A nanobody against a HigA family antidote protein

The binder covers a mostly helical surface of the HigA family addiction module antidote protein from Pelistega suis. One helix near the N-terminus presents acidic side chains, a proline and a glycine, while neighboring helices and loops add nonpolar residues. All structures and binding effects described here come from calculation, not experiment.

Target sequence: MLMHNPPPPCDILREDVLPGLNMTVTEFARHLGYSREAMSRTLHGRTPITAQMAWRLEQAGISTAEMWLNLQMKYDLWQLKYQKSDVNIQPIKMLELA

Starting nanobody: QVQLVESGGGLVQAGDSLRLSCAASGLTSRISRMGWFRQAPGREREFVASIIVMLDLKYGTDSVKGRFAISRDNAKNTMYLQMNSLKPEDTAVYYCAAVLRSRGASKYQYWGQGTQVTVSS

Co-folded model of the target and the binder:
Amino acid sequence: MLMHNPPPPCDILREDVLPGLNMTVTEFARHLGYSREAMSRTLHGRTPITAQMAWRLEQAGISTAEMWLNLQMKYDLWQLKYQKSDVNIQPIKMLELA
Amino acid sequence: QVQLVESGGGLVQAGDSLRLSCAASGLTSRISRMGWFRQAPGREREFVASIIVMLDLKYGTDSVKGRFAISRDNAKNTMYLQMNSLKPEDTAVYYCAAVLRSRGASKYQYWGQGTQVTVSS
């Protein structure tokens, strides 16, 4: 499925998952083995969902690690595609017959 | 705006099964989460089960675990609660509820009018 303007995965965790599980940030963090502060940074988009966190989410039964990493990757790429770049990168010419 | 209509309630005997339906209409594509709640006379409304639509992630409270199952048919915009092995203590008005994406709110915003489930011993 092609995702246009995907939501940041932290929003899905904060706005859907935690309330759907009826869990506080502190309870959720403890279950996944993180401090409340570390969990809060991810839930508010200050740090990305890492491979380790995605794996722990899967172990807890919260979708698959691949799904979380895929969402994070698509979100990050979407942000880069539509942000103004300070660096102009040209294709590398791999073969020339001149 | 979303409108929710429950159906499938009724009078049954202990041990029976019922399937509740919650038909959603309106801005249904923006629903991020749906849930079932119940309220017995003289008691506070309590959470029963929820589904996170995008993830198809389902969660149910301990008192119904193994007996009730939540599901959703995206094509019909209808959520279901399959209730098996019903007990007299499951007697309540059952409400479906929904949360719309992109408001930043975690609380259920839209509620149905409820359907009565009565389980006689």

Numbering is sequential along each chain, not an antibody scheme. Target residues are identified as such, and all others belong to the nanobody. Each variant is built on and compared with the template, the best design so far. The first template is the starting nanobody, which has no reliable docked position.

The first substitution, G104K in CDR3, is predicted to be helpful. The lysine keeps no consistent contact with the target, so the contacts do not explain the gain. This variant becomes the template.

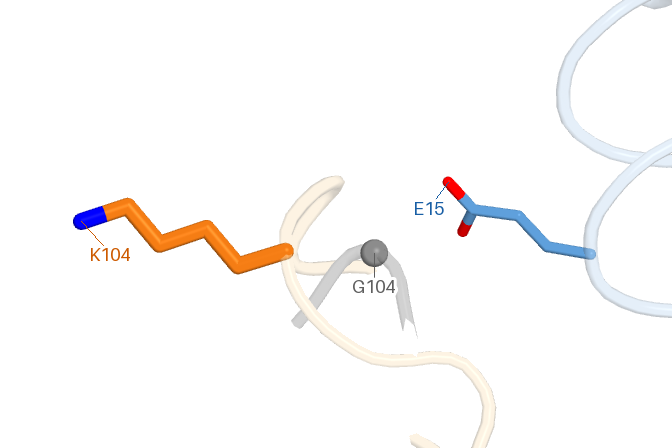
G104K near target E15, with the old side chain gray, the new one orange and target residues blue. In every panel, a dashed line is a polar contact in that particular model; only those that persist from model to model count as bonds in the text.

R33V in CDR1 is predicted to bind much more tightly. The arginine forms a salt bridge with target D16 and hydrogen-bonds to the backbone there and at target E15. With valine, the binder shifts and position 33 rests against target D16, P19 and G20. S32 picks up the backbone bond to target E15 and framework F47 reaches target N22, although M54 and L55 lose some packing. A compact nonpolar side chain probably lets the binder settle closer to this helix. V33 is carried forward.

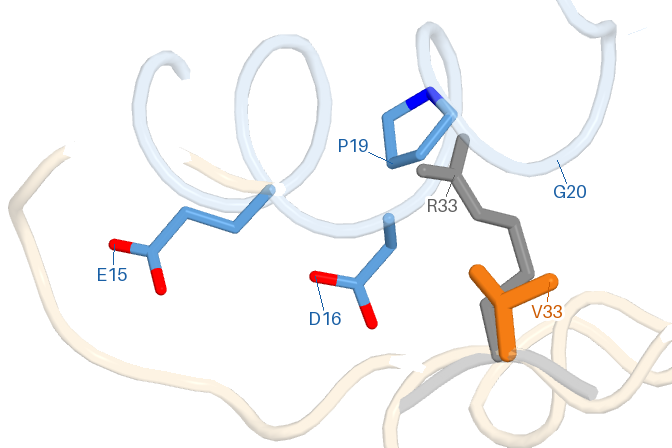
R33V with target E15, D16, P19 and G20, the old binder laid onto the new pose.

Next door, S32H is predicted to be very damaging. Histidine trades the serine's bond to the backbone of target E15 for one to target D16. The binder moves again, recovering the packing of M54 and L55 but pulling V33 off target D16 and G20, and F47 off target N22. The ring may be too bulky here, and serine stays.

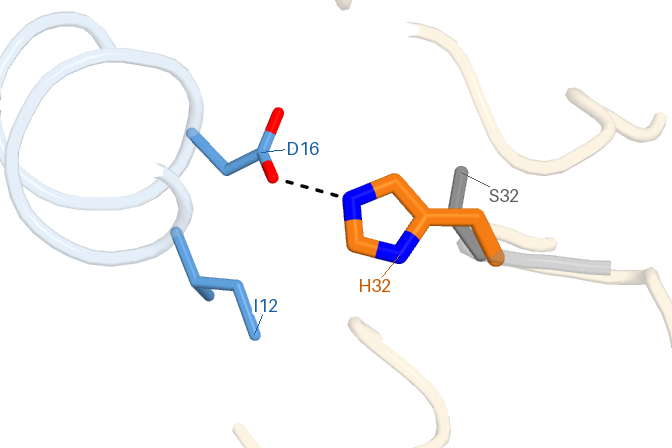
S32H with target I12 and D16, the old binder laid onto the new pose.

K107R in CDR3 is predicted to be harmless, with no clear gain. Neither basic side chain holds on to the target, and the template is unchanged, even though S106 now touches target P19.

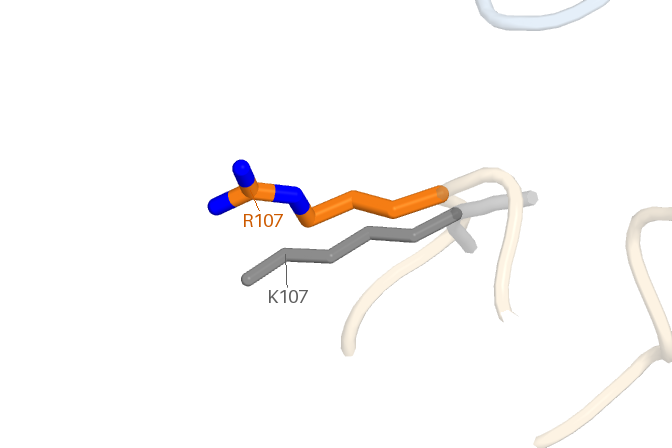
K107R, with no target residue close enough to be drawn.

In CDR2, I52K is predicted to be severely harmful. Isoleucine lies against target D16, V17 and G20, whereas the lysine variant has no dependable binding position. Despite the nearby acid, this spot seems to need a nonpolar side chain, perhaps because burying a charge is costly.

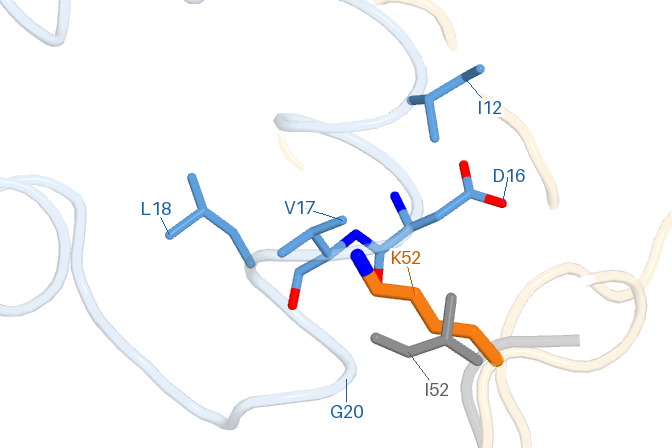
I52K laid onto the template's pose, with target I12, D16, V17 and G20.

I52L, at the same position, is predicted to be tolerated, leaving binding about level. Leucine covers the same target residues, which suggests that nonpolar character matters more than branching. Small contact changes elsewhere bring no net benefit, and the template keeps isoleucine.

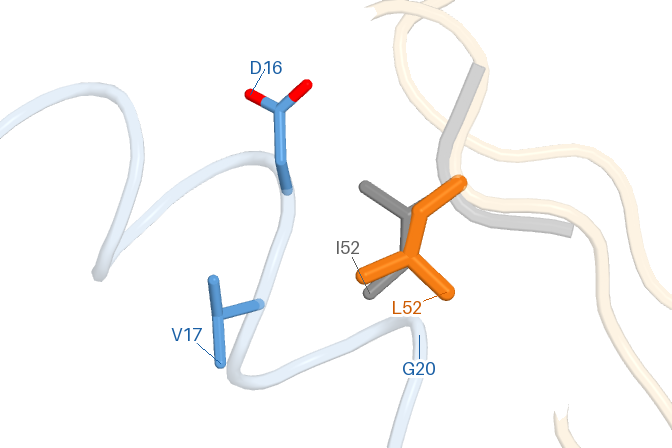
I52L with target D16, V17 and G20.

The L57R variant, also in CDR2, is predicted to bind more weakly. Leucine sits against target I62 in a loop, while arginine only grazes target S63. Losing that hydrophobic contact is the likely cost, so L57 remains.

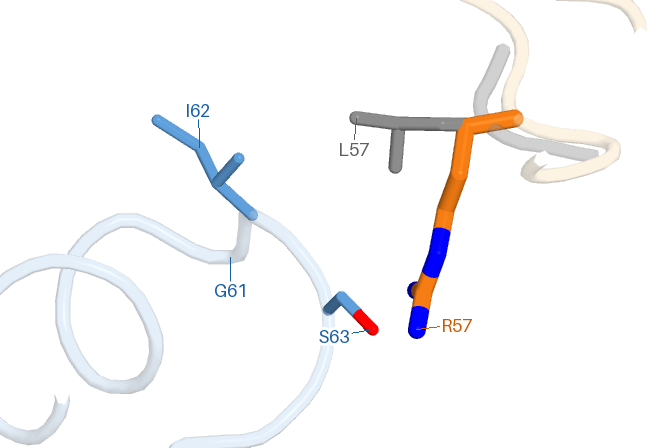
L57R with target G61, I62 and S63.

Together, I52M and M54F are predicted to be advantageous. Methionine at 52 keeps target D16 and G20 but gives up target V17. At 54, where methionine touches target I12, phenylalanine also spans target P7 and L71, a nonpolar patch well suited to an aromatic ring. Elsewhere, L55 gains target I12, S102 adds a hydrogen bond to target E15 and S106 meets target R14, while S32 stops packing against target D16. The wider coverage may explain the gain, but neither substitution is tested alone. Both enter the template.

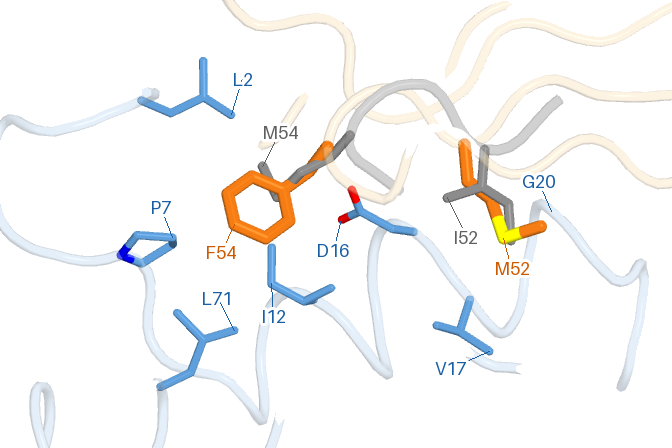
I52M and M54F with target P7, I12, D16, V17, G20 and L71.

On this template, S32H is predicted to be harmful. Histidine again bonds to target D16 instead of the backbone of target E15. R101 gains a salt bridge to target E15, but S102 and R103 lose hydrogen bonds to the helix and F54 leaves target P7. The larger residue appears to unsettle the neighboring loops, and it is not kept.

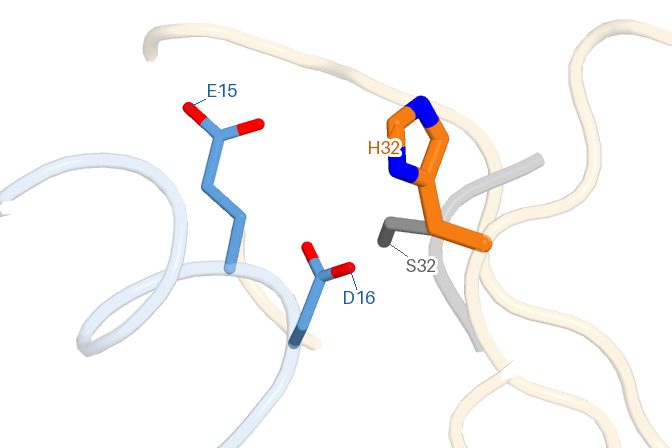
S32H with target E15 and D16.

The reversion V33R is predicted to be highly damaging. Valine's packing against target D16 and G20 goes, and no reliable docking remains. Arginine is probably too long for this close approach, whatever its attraction to the acids. V33 stays.

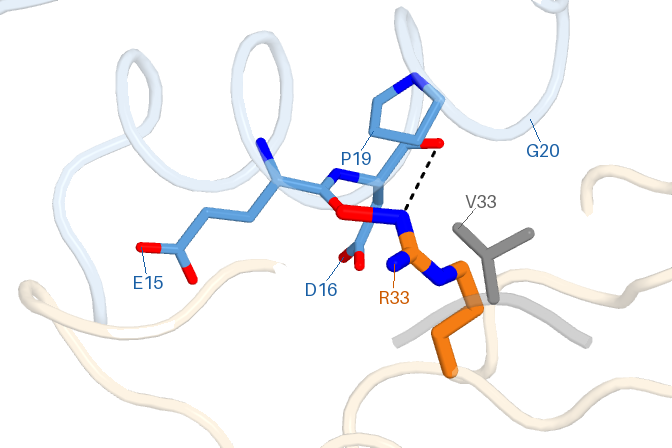
V33R with target E15, D16, P19 and G20.

With R101I in CDR3, the nanobody is predicted to bind far more weakly. Arginine forms a salt bridge with target D16, while isoleucine lies against target P7 and I12. S102 and R103 also lose hydrogen bonds, and S106 leaves target R14. The salt bridge plausibly helps hold CDR3 along the helix, so arginine is retained.

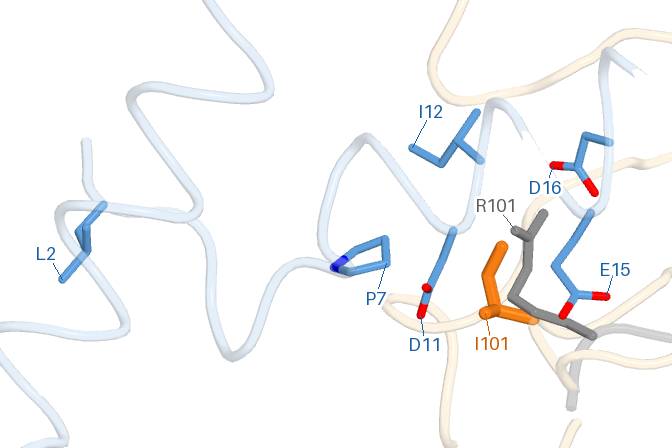
R101I with target P7, D11, I12, E15 and D16.

The pair L55I and S102T is predicted to be very harmful. Isoleucine keeps target W68 but exchanges target I12 for target S63, and threonine merely brushes target E15, to which serine hydrogen-bonds. The binder shifts, and despite new bonds from R101, it loses contacts made by S32, V33 and F47. Both new residues branch close to the backbone and may fit poorly, but their effects cannot be separated. Neither is kept.

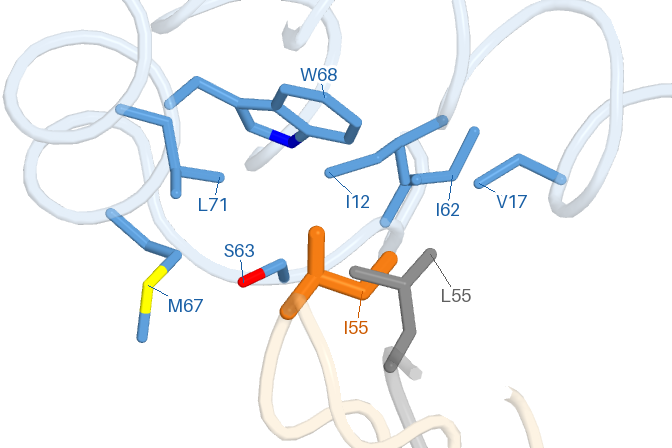
L55I with target I12, S63, M67 and W68.

R101Y is predicted to be damaging. Tyrosine packs against target P7, D11 and E15 and hydrogen-bonds to target D11, while the backbone of F54 bonds to target D16. These neutral contacts apparently cannot replace the salt bridge, and R101 stays.

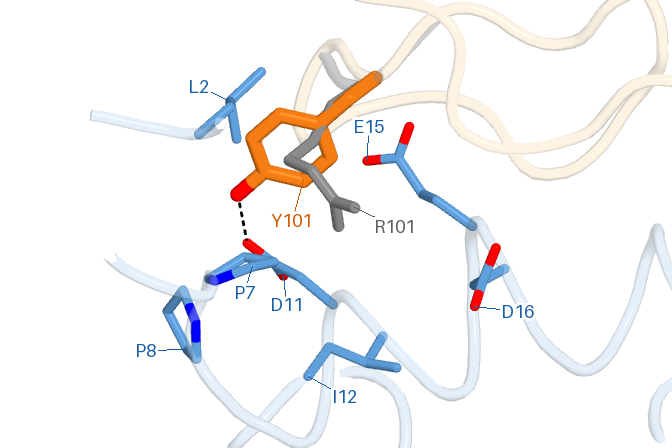
R101Y with target P7, D11, E15 and D16.

Back in CDR1, the S32D variant is predicted to bind much more weakly. Aspartate loses the serine's backbone bond and puts a negative charge beside target E15 and D16. Repulsion probably adds to the loss of the bond, which histidine also forfeits. The template keeps serine.

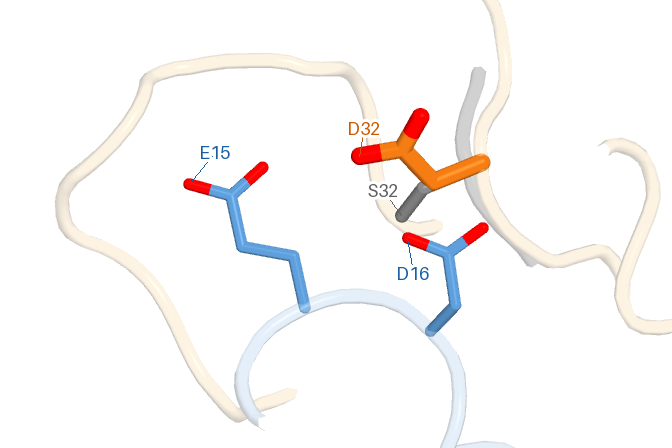
S32D with target E15 and D16.

Combining V99G and R101K in CDR3 is predicted to be severely damaging. In the template, V99 rests on target P19 and R101 pairs with target D16, but the variant has no trustworthy docked position. Glycine removes packing and may loosen the loop, while lysine keeps the charge with less reach. Either could be responsible, and both are dropped.

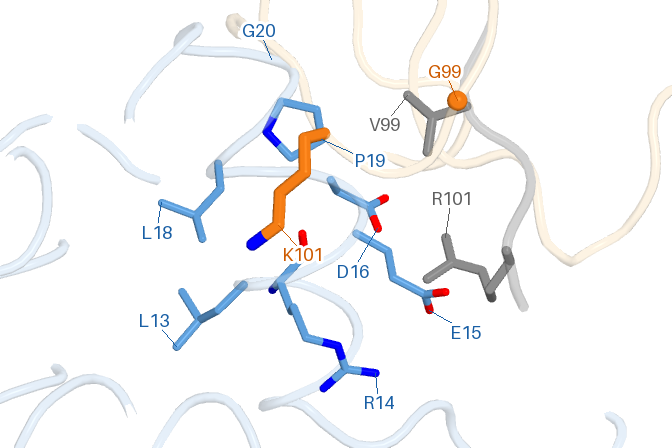
V99G and R101K laid onto the template's pose, with target E15, D16 and P19.

S50I in CDR2, together with Y108N in CDR3, is predicted to be extremely harmful. S50 and Y108 lie against target G20 and P19 respectively, each hydrogen-bonding to its partner's backbone. The variant no longer docks reliably. Isoleucine cannot make the serine's bond and asparagine lacks the tyrosine's ring and reach, though the blame cannot be divided. The template stands.

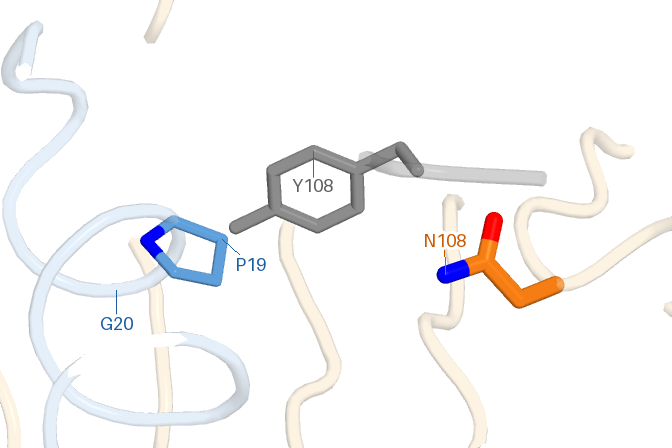
Y108N laid onto the template's pose, with target P19 and G20.

A variant carrying R101H and S106Y is predicted to bind more weakly. Histidine hydrogen-bonds to target E15 in place of the salt bridge to target D16. Tyrosine keeps the serine's contact with target R14 and adds a bond to target H44. Meanwhile, F54 loses target P7 and L71, and S102 loses a bond to target E15. The result fits the other losses at 101, but the effect of S106Y alone is unknown, and neither is adopted.

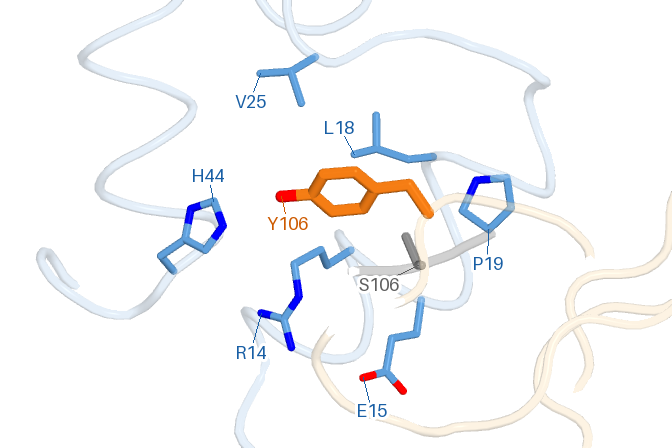
S106Y with target R14, E15, P19 and H44.

The best design overall carries R33V, I52M, M54F and G104K. It has a confidently modelled interface and is predicted to bind far more tightly than the starting nanobody.

Final nanobody: QVQLVESGGGLVQAGDSLRLSCAASGLTSRISVMGWFRQAPGREREFVASIMVFLDLKYGTDSVKGRFAISRDNAKNTMYLQMNSLKPEDTAVYYCAAVLRSRKASKYQYWGQGTQVTVSS

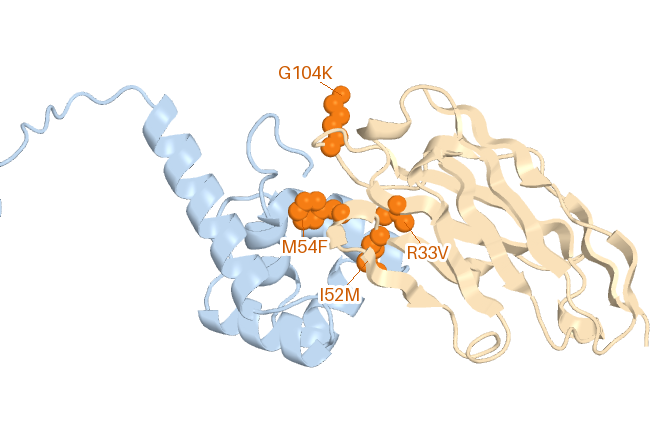
The final complex, with the target pale blue, the binder pale orange and side chains that differ from the start as orange spheres.

The predictions favor a binder that fits closely along the target helix from I12 to G20. Facing target E15 and D16, they favor a small hydrogen-bonding serine at 32, a compact valine at 33 and a salt-bridging arginine at 101. CDR2 supplies nonpolar packing: methionine, isoleucine or leucine at 52, phenylalanine at 54 (tested only alongside M52) over target P7, I12 and L71, and leucine at 57 against target I62. S50, L55, V99, S102 and Y108 also hold the interface and look worth keeping, though each is altered only in a pair. Lysine is favored over glycine at 104, for unclear reasons. The choices to avoid are bulk or negative charge at 32, neutral replacements at 101, and basic side chains at 33, 52 or 57, however inviting the acidic surface looks.